The target was a bacteriocin immunity protein from Lactiplantibacillus.

Target sequence: MCNVKSEVQGIIQDLYQELAPTAANQEIRAALLKAHQQLKQAPQLDHALIKRLTNDVTYNIFTKQLRLTPTENLLVSELLSVSHRLSA

Starting nanobody, numbered sequentially along the chain: EVQLVESGGGLVQAGGSLRLSCAASGFIPSLGISGWYRQAPGKQRVVVASINSFGITNYANSVKGRFTISRDNAKNTVYLQMNSLKPEDTAVYYCARISFFPDSQTWSWGQGTQVTVSS

Computed backbone of the complex, before any changes:
Amino acid sequence: MCNVKSEVQGIIQDLYQELAPTAANQEIRAALLKAHQQLKQAPQLDHALIKRLTNDVTYNIFTKQLRLTPTENLLVSELLSVSHRLSA
Amino acid sequence: EVQLVESGGGLVQAGGSLRLSCAASGFIPSLGISGWYRQAPGKQRVVVASINSFGITNYANSVKGRFTISRDNAKNTVYLQMNSLKPEDTAVYYCARISFFPDSQTWSWGQGTQVTVSS
Repeated sequence: MCNVKSEVQGIIQDLYQELAPTAANQEIRAALLKAHQQLKQAPQLDHALIKRLTNDVTYNIFTKQLRLTPTENLLVSELLSVSHRLSA
Repeated sequence: EVQLVESGGGLVQAGGSLRLSCAASGFIPSLGISGWYRQAPGKQRVVVASINSFGITNYANSVKGRFTISRDNAKNTVYLQMNSLKPEDTAVYYCARISFFPDSQTWSWGQGTQVTVSS
């Protein structure tokens, strides 16, 4: 039964696919790819990795004033929600 | 909608300190990122500091070690403590927040507060 780790991996893969490969999205896409590779190599879900990814994503949205599509926003919101649950 | 009101700006001598406040009101979703931008005359508005829903902070290199962003969730207020101020810090400071909803995001901006640092 893989629940939270599989949930996070799915969100990461889906968000990476939804974000167009533009210069504006480059840093977010790179952070997602890095997190994907690190999660594949880890035996357990690393909570600190997910918090760092979430910070990188939200910081880039904030600093670049990115406007996300509804699908991208849903995936970002799901990532934030998972990260919040892992902090509780 | 989230409304943001800044306060705490003013005139200060170089080396001095100011604390900016950004009070949020309205419906404030738990997921978001708040922060401060500044805009010097004739320049683009640039990020100064941010704080996310988990309390993780980020700073522009030009203010690291001098500025501290913090949050009081009970008061729905974000603060920017500005120490060791320099004339280069002179700008209008804007509070901003992205609020995340399941299928949308909203930006909120304050009206700005002037900070003037005299040499």

All structures and changes in binding were computed, not measured.

The first round made the substitution G35M in the binder's CDR1, where glycine only grazed target F62. The binder with G35M was predicted to underperform the starting design by a wide margin. It could not be placed reliably on the target, possibly because there was little room for a side chain so near F62. The starting design remained the current lead.

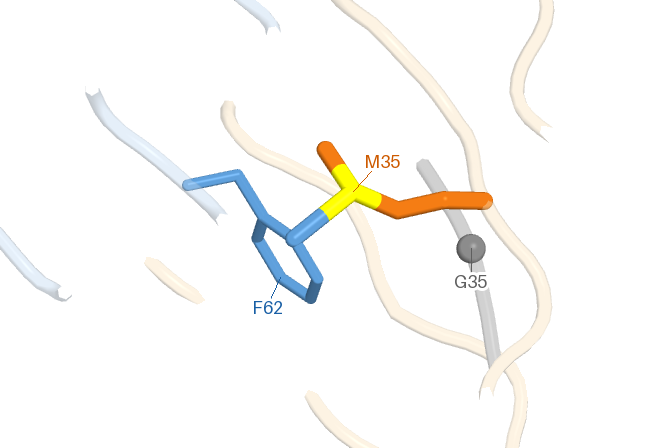
G35M beside target F62, with the old residue in gray, the new one in orange and the target in blue. Dashes in these pictures mark polar contacts in a single prediction; only those that persist from model to model count as bonds in the text.

Round two tried D103S in CDR3, where aspartate brushed target P70 and N73. Scored against the target, the variant showed essentially no change in predicted affinity and was not kept. Serine made the same faint contacts, suggesting that the negative charge contributed little.

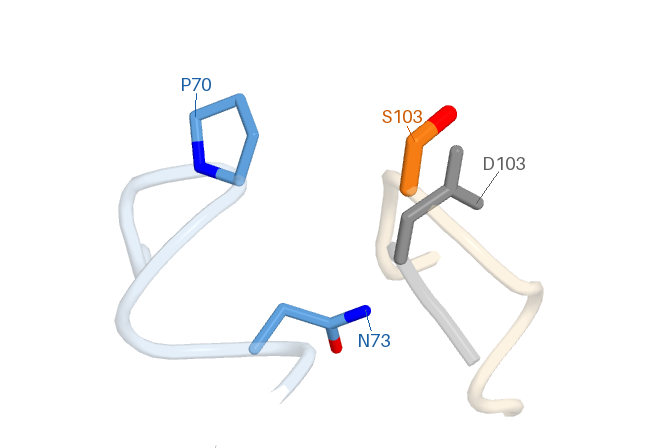
D103S with target P70 and N73.

Round three made S104Q at the next CDR3 position, whose backbone hydrogen-bonded to target N73. The variant was predicted to perform on par with the current lead and was set aside. Glutamine kept the bond, presumably because a main-chain interaction asks little of the side chain.

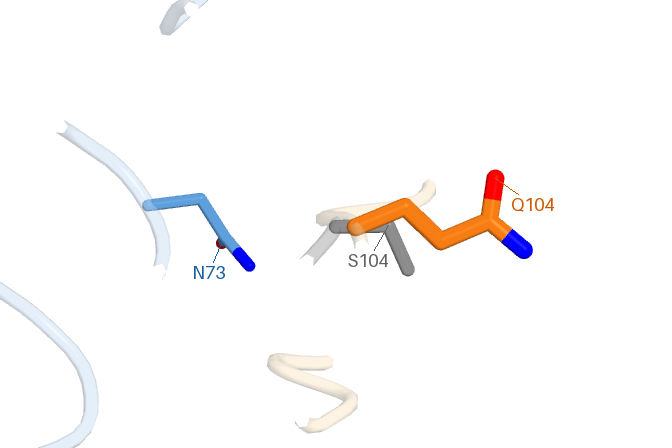
S104Q with target N73.

In round four, W107Q replaced a CDR3 tryptophan that rested against target F62 and Q65. The substitution had no appreciable effect on modelled binding and was not adopted. Glutamine only skimmed Q65, and binder W109 lost its contact there. New hydrogen bonds, from binder P102 and Q105 to the backbone of target L74 and L68 respectively, may have offset the lost packing.

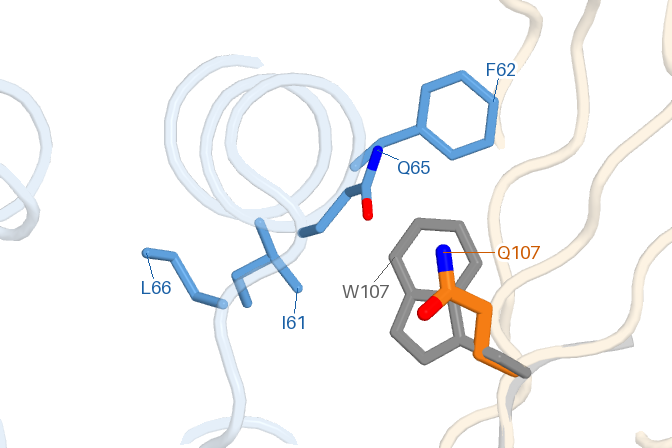
W107Q with target I61, F62, Q65 and L66.

Round five introduced S50W in CDR2, where serine lay against target Y59 and F62. The resulting complex was predicted to bind less tightly than the current lead, so serine stayed. Tryptophan also reached target N55 and T58, but among other shifts, binder I98 came away from target I61 and F62. The bulky ring probably won its contacts at the expense of existing hydrophobic packing.

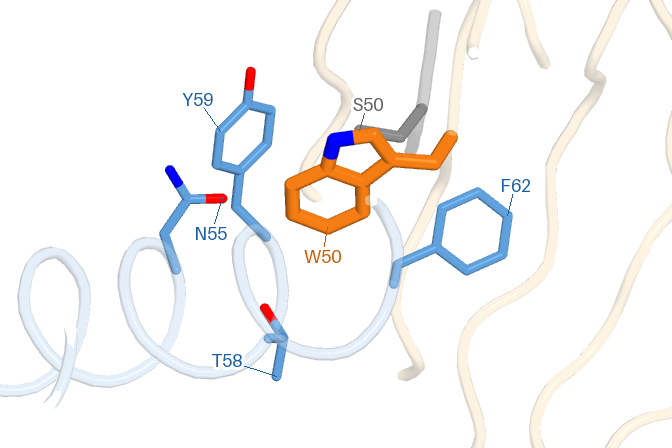
S50W with target N55, T58, Y59 and F62.

Round six tested Q105F in CDR3, where glutamine hydrogen-bonded to the backbone of target L66, a loop residue. Once it was introduced, the computed interaction persisted largely unaltered, and the current lead stood. Phenylalanine packed against target I61, L68 and N73, apparently a fair exchange for the hydrogen bond.

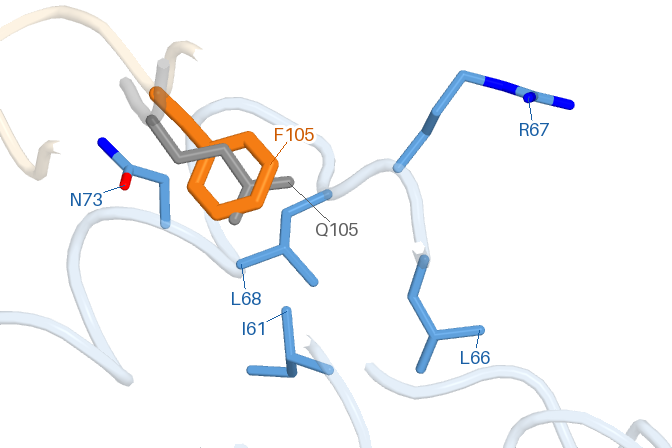
Q105F with target I61, L66, R67, L68 and N73.

Round seven made S104P, at the CDR3 serine whose backbone bonded to target N73. The binder with S104P roughly matched the current lead in predicted binding and was not retained. Proline, which has no backbone amide hydrogen, lost that bond, while another backbone bond to N73 passed from binder F101 to F100. The loop seemed able to absorb the change by rearranging.

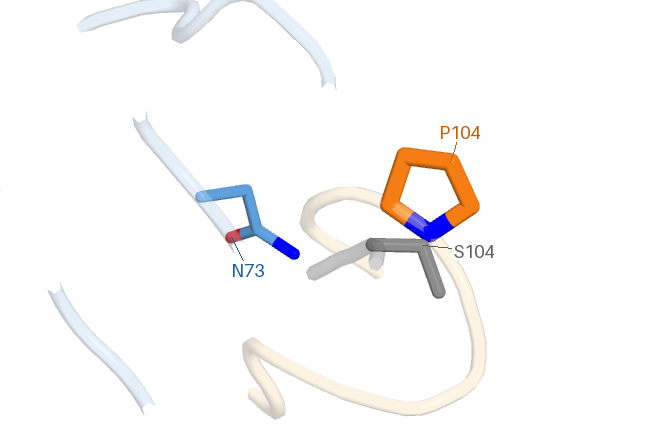
S104P with target N73.

In round eight, Q105W again replaced the CDR3 glutamine bonded to the backbone of target L66. This variant registered a loss in predicted affinity and was dropped. Tryptophan contacted target I61, L68, N73 and V76, but binder F100 left V76, and binder F101 and S104 lost their backbone bonds to N73. Being larger than phenylalanine, it likely crowded its neighbours out of place.

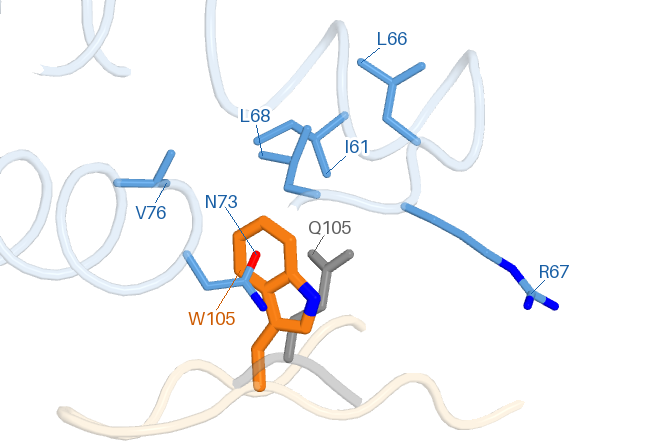
Q105W with target I61, L66, L68, N73 and V76.

Round nine tried W107F, at the CDR3 tryptophan lying on target F62 and Q65. The variant was predicted to perform better than the current lead and took its place. Phenylalanine settled against target Q65 and R67. Elsewhere, binder Q105 gained a bond to the backbone of target L68, and binder L31 and F54 reached target S77 and L80 respectively. The smaller ring may have let CDR3 seat better while preserving the Q65 packing that glutamine had given up.

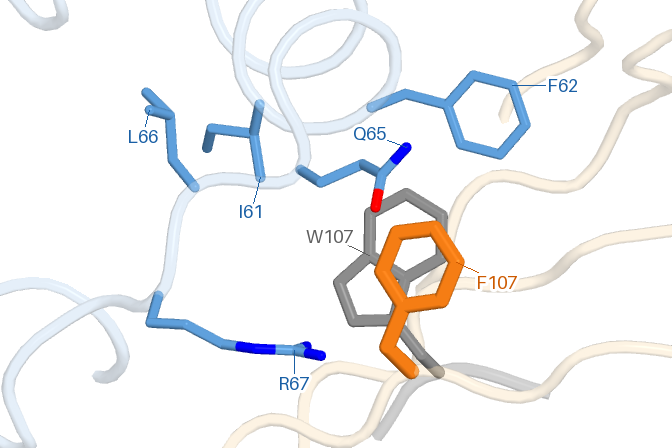
W107F with target F62, Q65 and R67.

Round ten added Q105I to the W107F design, in which this CDR3 glutamine bonded to the backbone of target L66 and L68 and leaned on L68. The substitution severely impaired modelled binding and was discarded. Isoleucine touched target L68 and N73 but could not supply the hydrogen bonds, and binder S50 lost contact with target Y59. Since phenylalanine had been tolerated earlier, isoleucine's branched shape may have fitted poorly, or glutamine may have mattered more alongside binder F107.

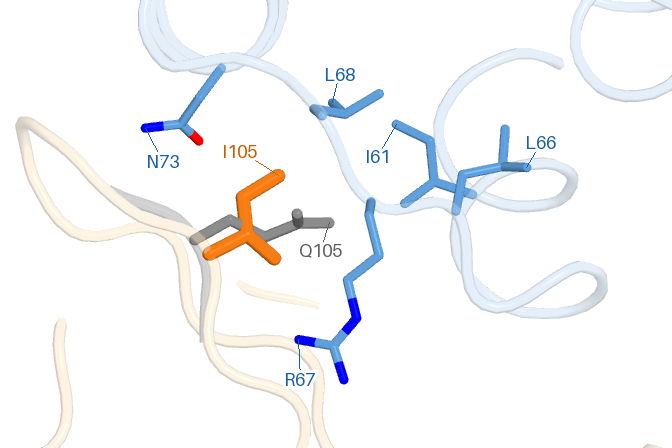
Q105I with target L66, L68 and N73.

Round eleven made N58L in CDR2, where asparagine hydrogen-bonded to target N55 and lay against Y59. The complex was expected to bind far less tightly than the current lead, and asparagine stayed. No dependable bound arrangement emerged. Leucine is similar in size but nonpolar, which pointed to the amide's hydrogen bond as the important feature.

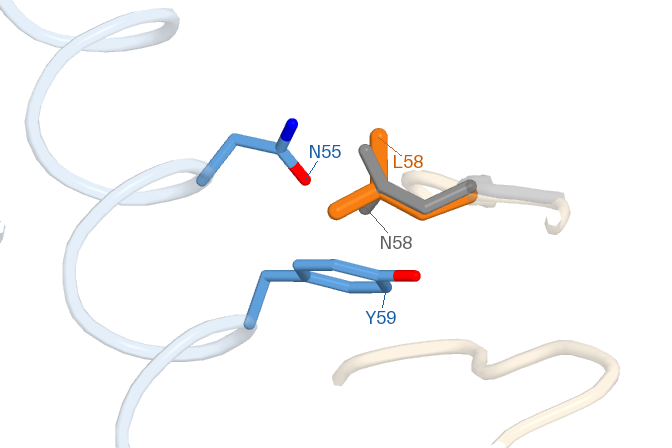
N58L with target N55 and Y59.

In round twelve, N52S shortened a CDR2 asparagine that was then only in light contact with target N55 and T58. With serine in place, the predicted interaction weakened, and the substitution was rejected. Serine found no lasting contact, and binder L31, S50 and F54 lost packing with target L80, Y59 and T54 respectively. Asparagine may have helped position the surrounding residues.

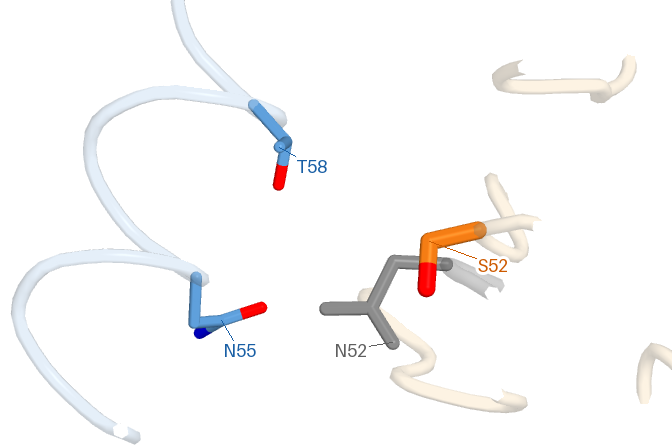
N52S with target N55 and T58.

Round thirteen tested F54G, removing a CDR2 ring that touched target K51, T54, L80, S83 and H84. The binder with F54G was predicted to outbind the current lead, and the substitution was carried forward with W107F. The glycine backbone hydrogen-bonded to target H84, and binder N52 gained a bond to target T58. Despite its broad contact, the ring may have kept CDR2 from pairing with this largely polar patch.

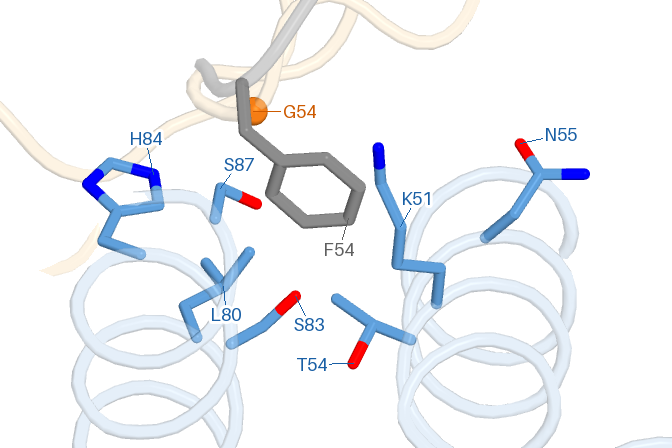
F54G with target K51, T54, L80, S83 and H84.

Round fourteen introduced P102G in CDR3, where proline made only glancing contact with target N73 and L74. The variant showed a gain in computed affinity and became the current lead. The glycine backbone bonded to target N73 and S77 and to the main chain of L74. Binder D103 also settled onto target P70, although backbone bonds from binder S53 to target H84 and binder F101 to target N73 disappeared. Removing the proline ring freed an amide hydrogen and probably let the loop fit more closely against the helix.

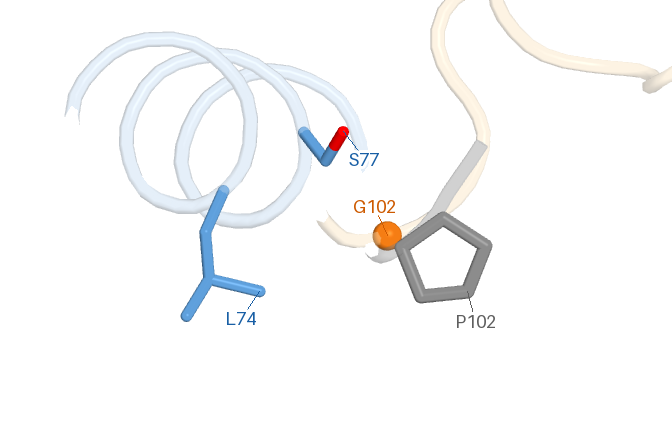
P102G with target L74 and S77.

Round fifteen made I98P, at a CDR3 isoleucine nestled against target I61 and F62. The variant was predicted to perform far worse than the current lead and was dropped. Proline kept those contacts, but the bonds from binder N52 to target T58 and binder G102 to target L74 were lost. Local packing did not explain so large a loss; proline may have distorted the base of the loop.

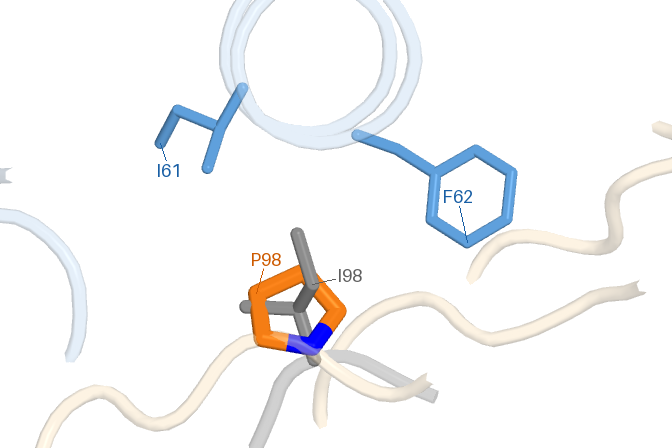
I98P with target I61 and F62.

In round sixteen, F100S replaced the CDR3 ring covering target I61, V76 and L80. The substitution greatly impaired predicted binding, so phenylalanine remained. Serine hydrogen-bonded to target N73, while binder G102 lost its bond to target S77. A small polar group apparently could not make up for leaving a hydrophobic patch uncovered.

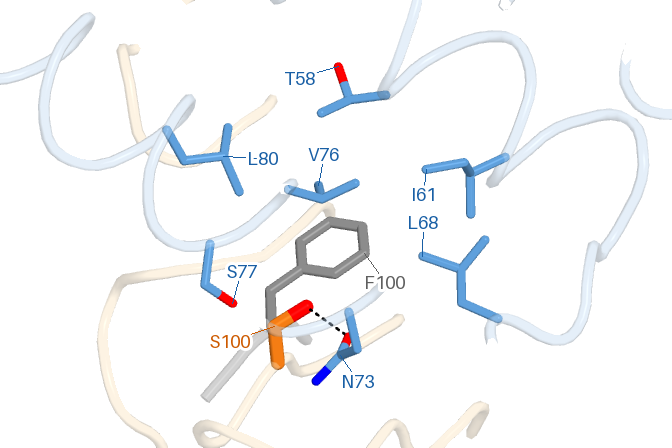
F100S with target I61, N73, V76, S77 and L80.

Round seventeen tried G35A, at the CDR1 glycine just within reach of target F62. The complex was modelled as binding far less tightly than the current lead, and glycine was kept. As with methionine, the binder's position on the target was uncertain. That even a methyl group was so costly suggested either a very tight space or a backbone shape that needed glycine.

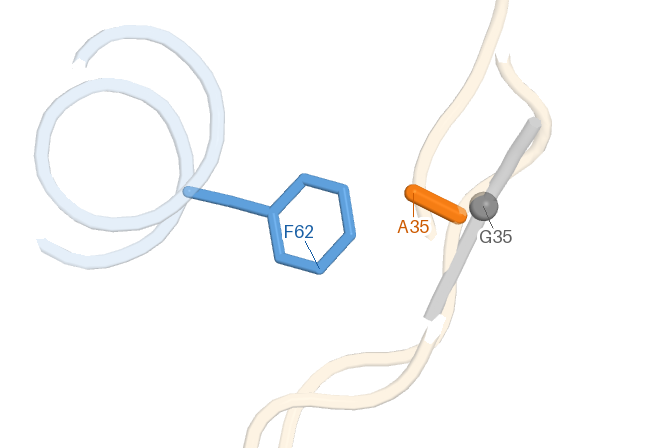
G35A with target F62.

Round eighteen tested N58F, at the CDR2 asparagine that bonded to target N55 and rested on Y59. Once it was introduced, the predicted interaction weakened sharply, and the current lead stood. Phenylalanine kept the Y59 contact without the N55 bond, and binder G102 and S104 lost backbone bonds around target N73 and L74. Together with N58L, this implied that hydrophobic contact could not replace the amide.

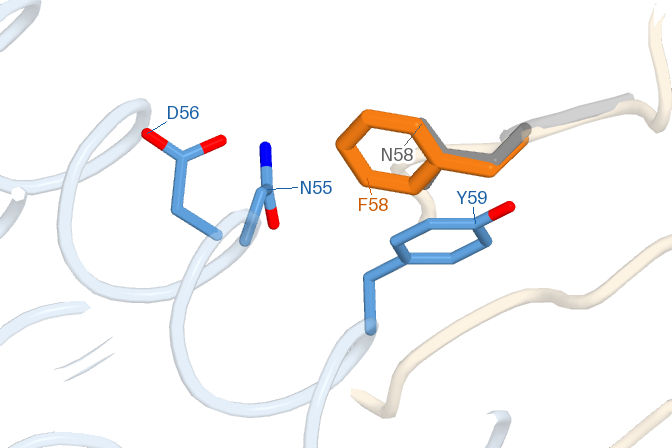
N58F with target N55, D56 and Y59.

The best design overall carried F54G, P102G and W107F. It was predicted to bind far better than the starting nanobody, and its interface was modelled with confidence.

Final sequence: EVQLVESGGGLVQAGGSLRLSCAASGFIPSLGISGWYRQAPGKQRVVVASINSGGITNYANSVKGRFTISRDNAKNTVYLQMNSLKPEDTAVYYCARISFFGDSQTFSWGQGTQVTVSS

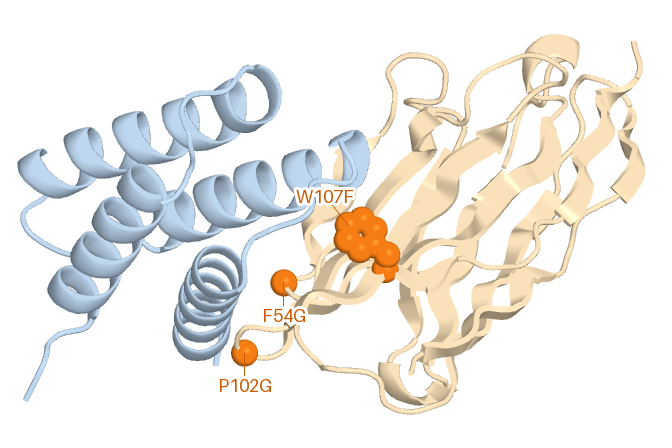
The whole final complex, with the target in pale blue, the binder in pale orange and the side chains that differ from the start as orange spheres.

The predictions favored a binder that covered the target's hydrophobic helical surface and hydrogen-bonded to the polar groups around it. Target F62 was surrounded by binder I33, Y37, V47, S50, A96 and I98, although of these only S50 and I98 were varied. In that region, the binder did best with glycine at 35, a small residue at 50 and isoleucine over proline at 98. Target I61, V76 and L80 called for a large hydrophobic side chain such as that of binder F100.

For the polar contacts, the predictions favored binder asparagines at 52 and 58, facing target T58 and N55, and glutamine at 105, facing the backbone of target L66 and L68. They also favored glycine at binder positions 54 and 102 and phenylalanine over tryptophan at 107, while 103 and 104 tolerated the substitutions tried. The binder changes to avoid, by these predictions, were a side chain at 35, tryptophan at 50 or 105, isoleucine at 105, hydrophobic residues at 58, proline at 98, and serine at 52 or 100.